The target is a MaoC-like domain-containing protein from Bacillales: MKFEAFTEGQTFTTKPVTITKEAIFDFAERNDPQYLHLDEEAANEGPFGGIIASGFHTLSVVWVQWIHMDIFGRDCLGGMGLNRLSWKAPVFPNDTVVGEFKVLRKRKLEGHRGVLTLGIRVNNQEGKEVLSCEVVAVMRSET

The starting binder is an antibody Fv: VH: QVQLVQSGAEVKKPGSSVKVSCKASGGTYTNVVDHWVRQAPGQGLEWIGRIFPPAGDTNYNQKFKGRATITADKSTSTAYMELSSLRSEDTAVYYCARLVITFDSRKFYWGQGTLVTVSS VL: QIQLTQSPSSLSASVGDRVTITCSASSSVDYLYWYQQKPGKAPKAWIYYASTLYSGVPSRFSGSGSGTDYTLTISSLQPEDFATYYCQQRKFENYTFGGGTKVEIK

Backbone model:
Amino acid sequence: MKFEAFTEGQTFTTKPVTITKEAIFDFAERNDPQYLHLDEEAANEGPFGGIIASGFHTLSVVWVQWIHMDIFGRDCLGGMGLNRLSWKAPVFPNDTVVGEFKVLRKRKLEGHRGVLTLGIRVNNQEGKEVLSCEVVAVMRSET
Amino acid sequence: QVQLVQSGAEVKKPGSSVKVSCKASGGTYTNVVDHWVRQAPGQGLEWIGRIFPPAGDTNYNQKFKGRATITADKSTSTAYMELSSLRSEDTAVYYCARLVITFDSRKFYWGQGTLVTVSS
Amino acid sequence: QIQLTQSPSSLSASVGDRVTITCSASSSVDYLYWYQQKPGKAPKAWIYYASTLYSGVPSRFSGSGSGTDYTLTISSLQPEDFATYYCQQRKFENYTFGGGTKVEIK
């Protein structure tokens, strides 16, 4: 979708993703090797009472689902930033997460470009919000 | 607006099963959680379990584990709760309730209730 | 299982009174919810996350608390507030209801 096709207030919902314990270990070994994500004994005695997914893992799996919706496609010219990232609750093994996206702001630029700000809220299978943030992207414009 | 319409009242014998349906009208169900709650005559509320229809994931109150089965049919937007090995103490009004989450809102809709009477 | 004890189990009050209902948990809970139920009707979701009102709930209602001790307050009781109020807790995937508090208007 080019910049003009987005409407402020427009929303999208991603496909659900179940985060397995095996996936948690695999992601964390490469990307976030903390005891909270890798060491079952230490995590069981820790603040969450068990292994949790890296917050970056939760963001990544929801973002993958967004990209697979092919809404950005080849019209995304790059990211400018990620604002107000908050990990609001732990994600446990076998939790399922869904992302709610909203077009918060649009700003036209010169040179066939526009800036799009997307709000993101992620909930688990209990309806608990686990993550929120804003993504700022440059989009191709027709004019 | 979402409306939840439950199946009609039932009279059952001890040892039998009952399956209560809950059909949602309006909207899509991409980010919803369906709960089941019962209330015996003159008593408080008791949580039975829930289903997350997008993934089919369920969770139950331990009291009902092994007797309660919660399912959903996404094509008809209908949830079901089946309770087996019925006893007289299972006599209650059974409610379905749907939590609907969007970016901007959190809304919780309730069905009208289904009276299930278990007597010999 | 976490047990919720509501106090009082019933009360009578006059229109305009400040009413406070308590919900005490046997151990710390993650989230606490409040429901209103009028006789012969399905419950209504009233408050979520201890203190946030659902849309359409009058501003005279408030919720507070953390850990094991929670309250629902009606700042100025109205005739339409006659109902039974239930607390409900969540810890992980375990949900339990309190026994309810019946509010009667004199």

The site spans several target strands, including Thr96 to Leu104 and Gly119 to Asn124, and the loop from Gln125 to Glu129. The VH loops cover the strands, while both antibody chains meet the target loop. Binder residues are labelled VH or VL, and numbering is sequential along each chain.

All structures and outcomes here are computed, not measured, and reflect how a prediction model rates each variant's interface. Each step alters the parent sequence, meaning the best design so far.

Step 1 is VL Tyr31Ala in CDR-L1, where the tyrosine rests against target Lys128. The variant is predicted to bind much worse, and the model cannot place it reliably. An aromatic ring can cover the hydrocarbon stretch of a lysine, and alanine is probably too small to do so.

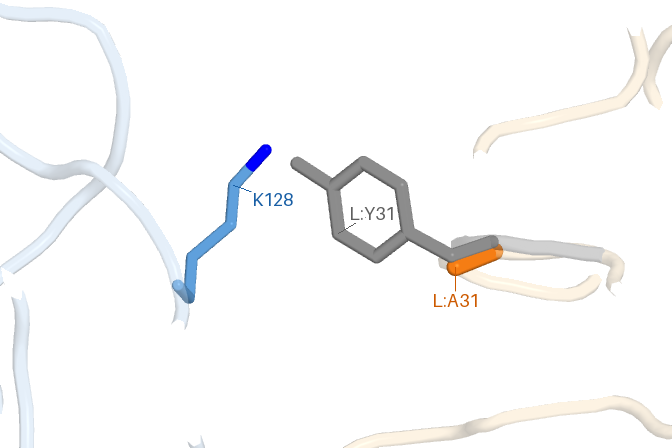
VL Tyr31Ala beside target Lys128, with the old side chain gray, the new one orange and the target blue. Here and below, any dashes link polar atoms that lie close in one sampled model; the text counts only contacts that most of the models share.

Step 2 combines VH Asp104Lys and VH Arg106Asn in CDR-H3. The aspartate forms a salt bridge with target Lys102, and the arginine hydrogen-bonds to the backbone of target Gly127. Together the changes are predicted to destabilize the complex severely, leaving no dependable pose. Lysine facing lysine is a plausible cause, but either change could be responsible.

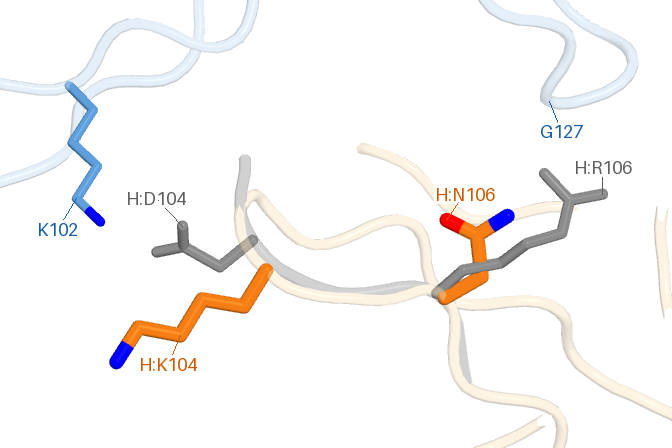
VH Asp104Lys and VH Arg106Asn with target Lys102 and Gly127.

Step 3 pairs VH Thr30Met in CDR-H1 with VH Ala55His in CDR-H2. The threonine lies against target Thr13, and the alanine grazes target Thr96. Predicted binding is far worse, and the antibody's placement becomes uncertain. Both replacements are larger, so crowding at either position is possible.

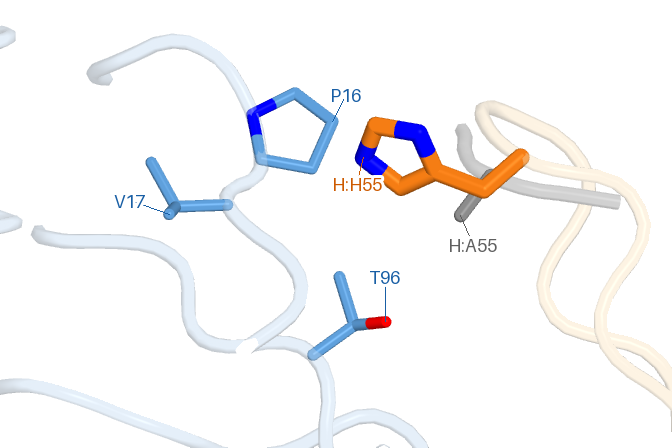
VH Ala55His near target Pro16, Val17 and Thr96.

Step 4, VL Tyr49Ser, replaces a CDR-L2 ring that only brushes target Gly127, Lys128 and Glu129. This is predicted to destabilize the complex greatly, and no clear arrangement emerges. Such light contacts hardly explain the loss, though the ring may also support neighbouring binder loops.

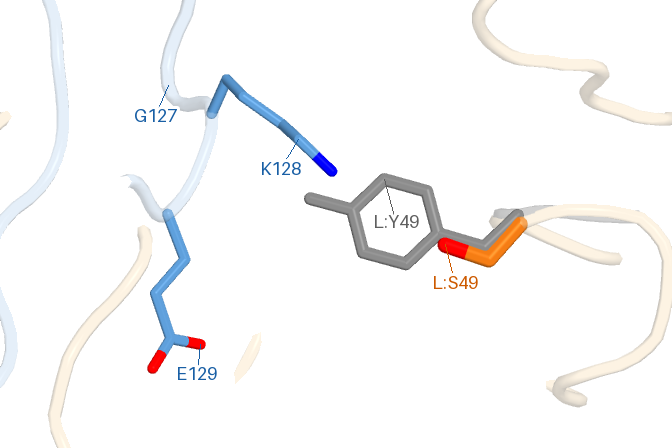
VL Tyr49Ser with target Gly127, Lys128 and Glu129.

Step 5 is VL Glu93Ser in CDR-L3. The glutamate hydrogen-bonds to target Gln125 and leans on target Glu126, with its charge near both that residue and target Asp95. The variant is predicted to bind better and becomes the parent sequence. Serine makes only faint contact with target Glu126, so relief of charge repulsion probably outweighs the lost hydrogen bond.

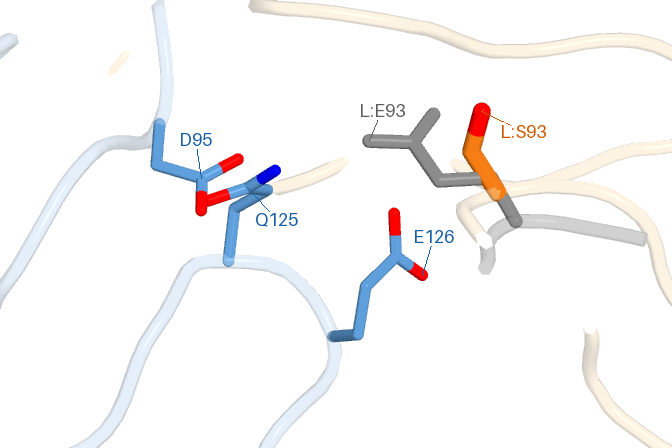
VL Glu93Ser with target Asp95, Gln125 and Glu126.

Step 6 makes VH Asp57Tyr in CDR-H2, where the aspartate now sits against target Gln125. The change is predicted to destabilize the complex strongly. There is no trustworthy pose to inspect, but a bulky ring may not fit here.

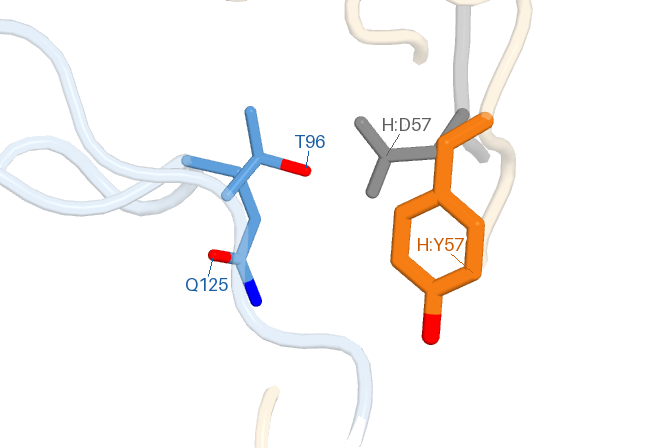
VH Asp57Tyr near target Thr96 and Gln125.

Step 7, VH Arg106His, changes only the arginine that bonds to the backbone of target Gly127. The variant is predicted to bind far worse and has no settled position. Histidine, like the earlier asparagine, is shorter and largely uncharged, suggesting that arginine's reach or charge matters.

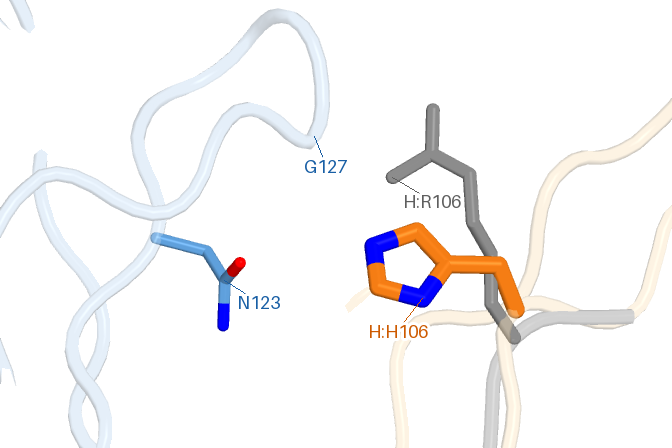
VH Arg106His with target Asn123 and Gly127.

Step 8 is VH Thr102Val in CDR-H3, at a residue that just reaches target Glu100. Much worse binding is predicted, without a reliable pose. Valine has nearly the same shape, and the target contacts do not explain the result. The hydroxyl might help organize the loop.

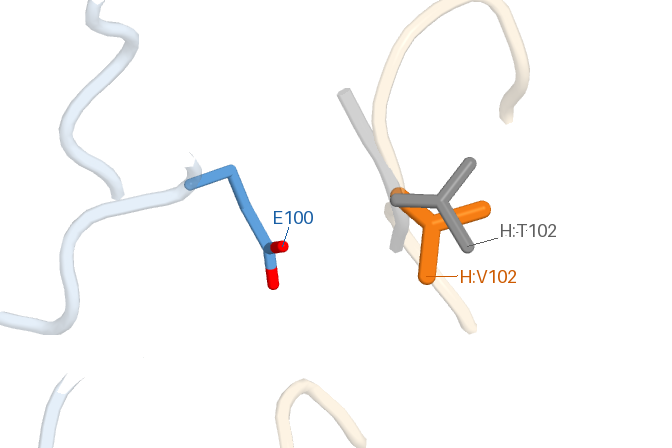
VH Thr102Val beside target Glu100.

Step 9, VH Ile101Asn, replaces a CDR-H3 side chain lying on target Gly127. The variant is predicted to bind worse. The new residue hydrogen-bonds to target Arg121, Asn123 and Gly127, but its neighbours switch partners: VH Asn31 leaves target Val98 and Glu100 for Asn123, and the VH Phe103 backbone bonds to target Glu100 instead of Arg121. The added bonds apparently fail to repay this rearrangement.

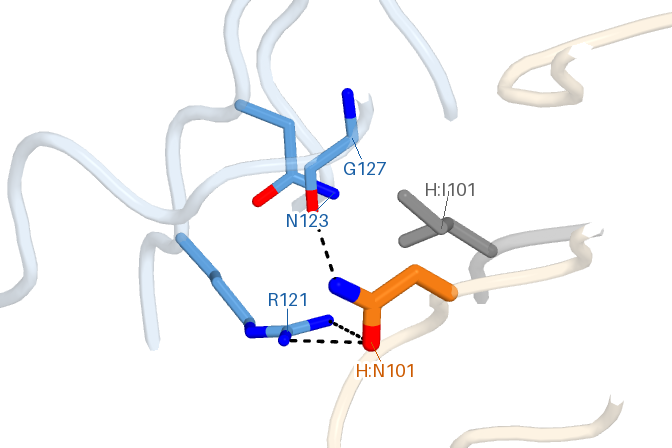
VH Ile101Asn with target Arg121, Asn123 and Gly127.

Step 10 is VH Phe103Asp in CDR-H3. The ring nestles among target Glu100, Phe101, Lys102, Leu104 and Gly119 to Arg121, while its backbone bonds to target Arg121. The change is predicted to destabilize the complex severely, and no convincing pose remains. A small, charged side chain presumably cannot replace this broad packing across the strands.

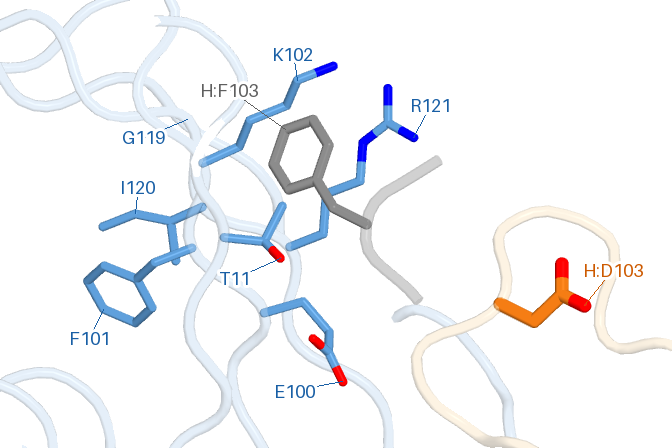
VH Phe103Asp amid target Glu100 to Lys102 and Gly119 to Arg121.

Step 11 joins VH Asn31Ser in CDR-H1 with VL Tyr49Gln. The asparagine contacts target Val98 and hydrogen-bonds to Glu100. In the current parent sequence, the tyrosine rests on target Lys128 and bonds to the Gly127 backbone. The pair is predicted to bind much worse, with uncertain placement. Losing the ring would fit step 4, although the VH change may contribute.

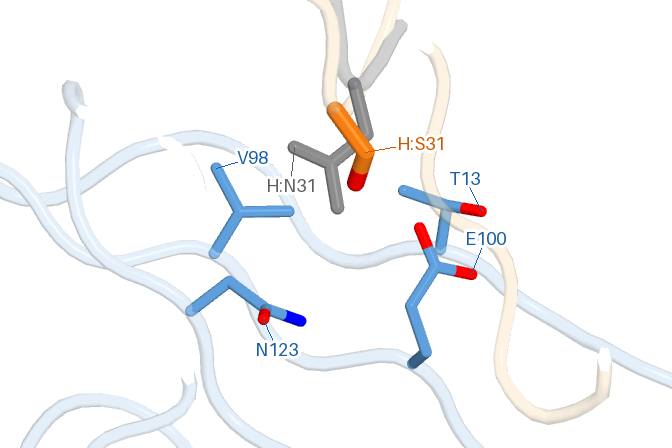
VH Asn31Ser with target Thr13, Val98, Glu100 and Asn123.

Step 12 combines VH Gly56Ala in CDR-H2 with VL Phe92Arg in CDR-L3. The glycine has no consistent target contact, and the phenylalanine lies against the target's own Phe92. The pair is predicted to stabilize the complex, and both changes are carried forward. Alanine likewise finds no lasting partner, while arginine grazes target Glu126. Charge attraction or a stiffer CDR-H2 could help, but the effects cannot be separated.

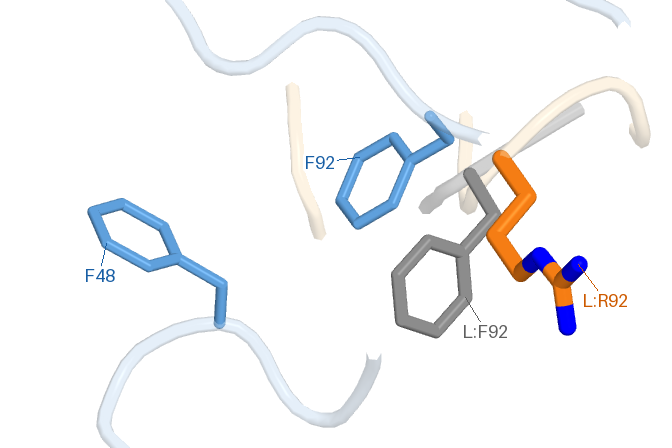
VL Phe92Arg near target Phe48 and Phe92.

Step 13 is VH Arg50Gln in CDR-H2, where the arginine presses against target Glu126 in a salt bridge. Predicted binding is worse. Glutamine only skims target Gln125 and Glu126. VL Arg90 takes up a salt bridge with that glutamate and VH Asp57 bonds to target Thr96, which may cushion the loss.

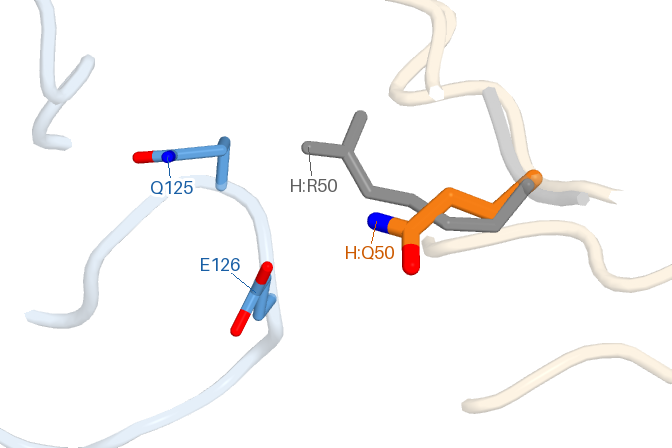
VH Arg50Gln with target Gln125 and Glu126.

Step 14 pairs VH Ala55Thr with VH Thr102Asn. The alanine lightly contacts target Pro16 and Thr96, as the threonine does target Glu100. The changes are predicted to destabilize the complex greatly, leaving its geometry unresolved. Crowding at VH 55 or loss of the VH 102 hydroxyl would each fit earlier steps.

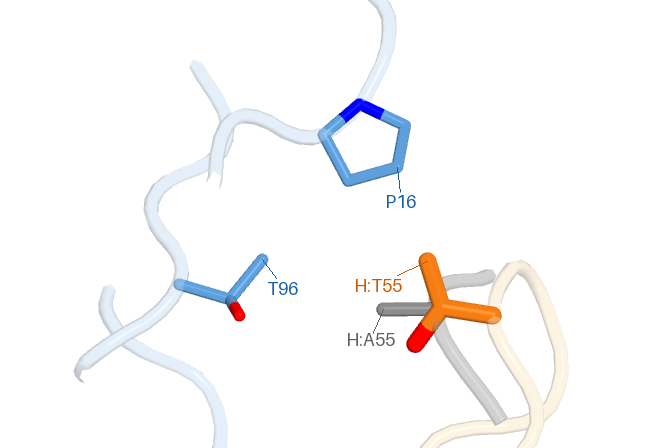
VH Ala55Thr near target Pro16 and Thr96.

Step 15 makes VL Arg90Tyr in CDR-L3, where the arginine lies against target Glu126. The variant is predicted to bind better and is kept. Tyrosine preserves that contact, while VH Asn31 gains a hydrogen bond to target Asn123 and VL Ser93 loses one it had formed to target Glu126. The ring may seat the antibody more favorably, though the contacts leave the cause open.

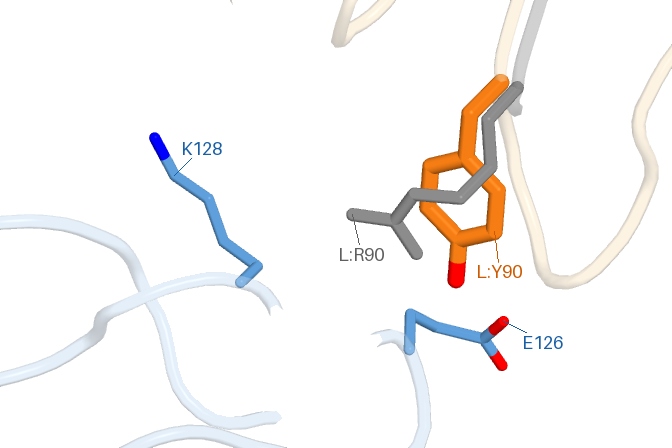
VL Arg90Tyr with target Glu126 and Lys128.

The best design carries VH Gly56Ala with VL Arg90Tyr, Phe92Arg and Glu93Ser, and is predicted to bind far better than the start: VH: QVQLVQSGAEVKKPGSSVKVSCKASGGTYTNVVDHWVRQAPGQGLEWIGRIFPPAADTNYNQKFKGRATITADKSTSTAYMELSSLRSEDTAVYYCARLVITFDSRKFYWGQGTLVTVSS VL: QIQLTQSPSSLSASVGDRVTITCSASSSVDYLYWYQQKPGKAPKAWIYYASTLYSGVPSRFSGSGSGTDYTLTISSLQPEDFATYYCQQYKRSNYTFGGGTKVEIK

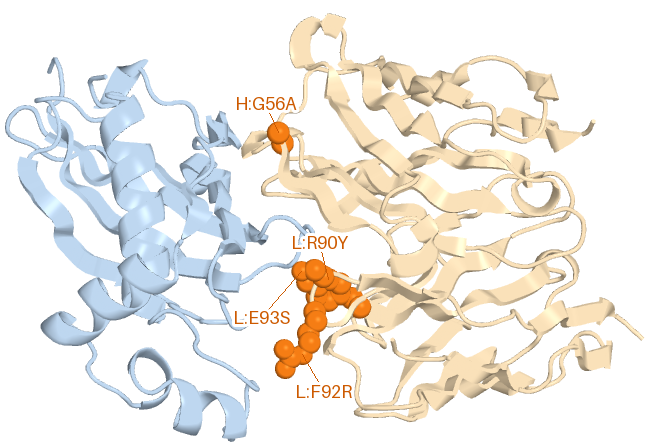
The final complex, with the target pale blue, the binder pale orange and the changed side chains as orange spheres.

Against the target's strands, the predictions favor a CDR-H3 with an aromatic ring at VH 103, supported by isoleucine at VH 101 and threonine at VH 102. The best design also keeps an acid at VH 104 facing target Lys102 and asparagine at VH 31, though neither is tested alone. On the target loop, the predictions favor arginine at VH 106 for the Gly127 backbone and tyrosines at VL 31 and VL 49 beside Lys128. Around target Glu126, they favor arginine at VH 50, tyrosine at VL 90 and a small neutral residue at VL 93.

They argue against an acid at VL 93, against trimming the rings at VH 103, VL 31 and VL 49, and against added bulk at VH 57 and possibly VH 55.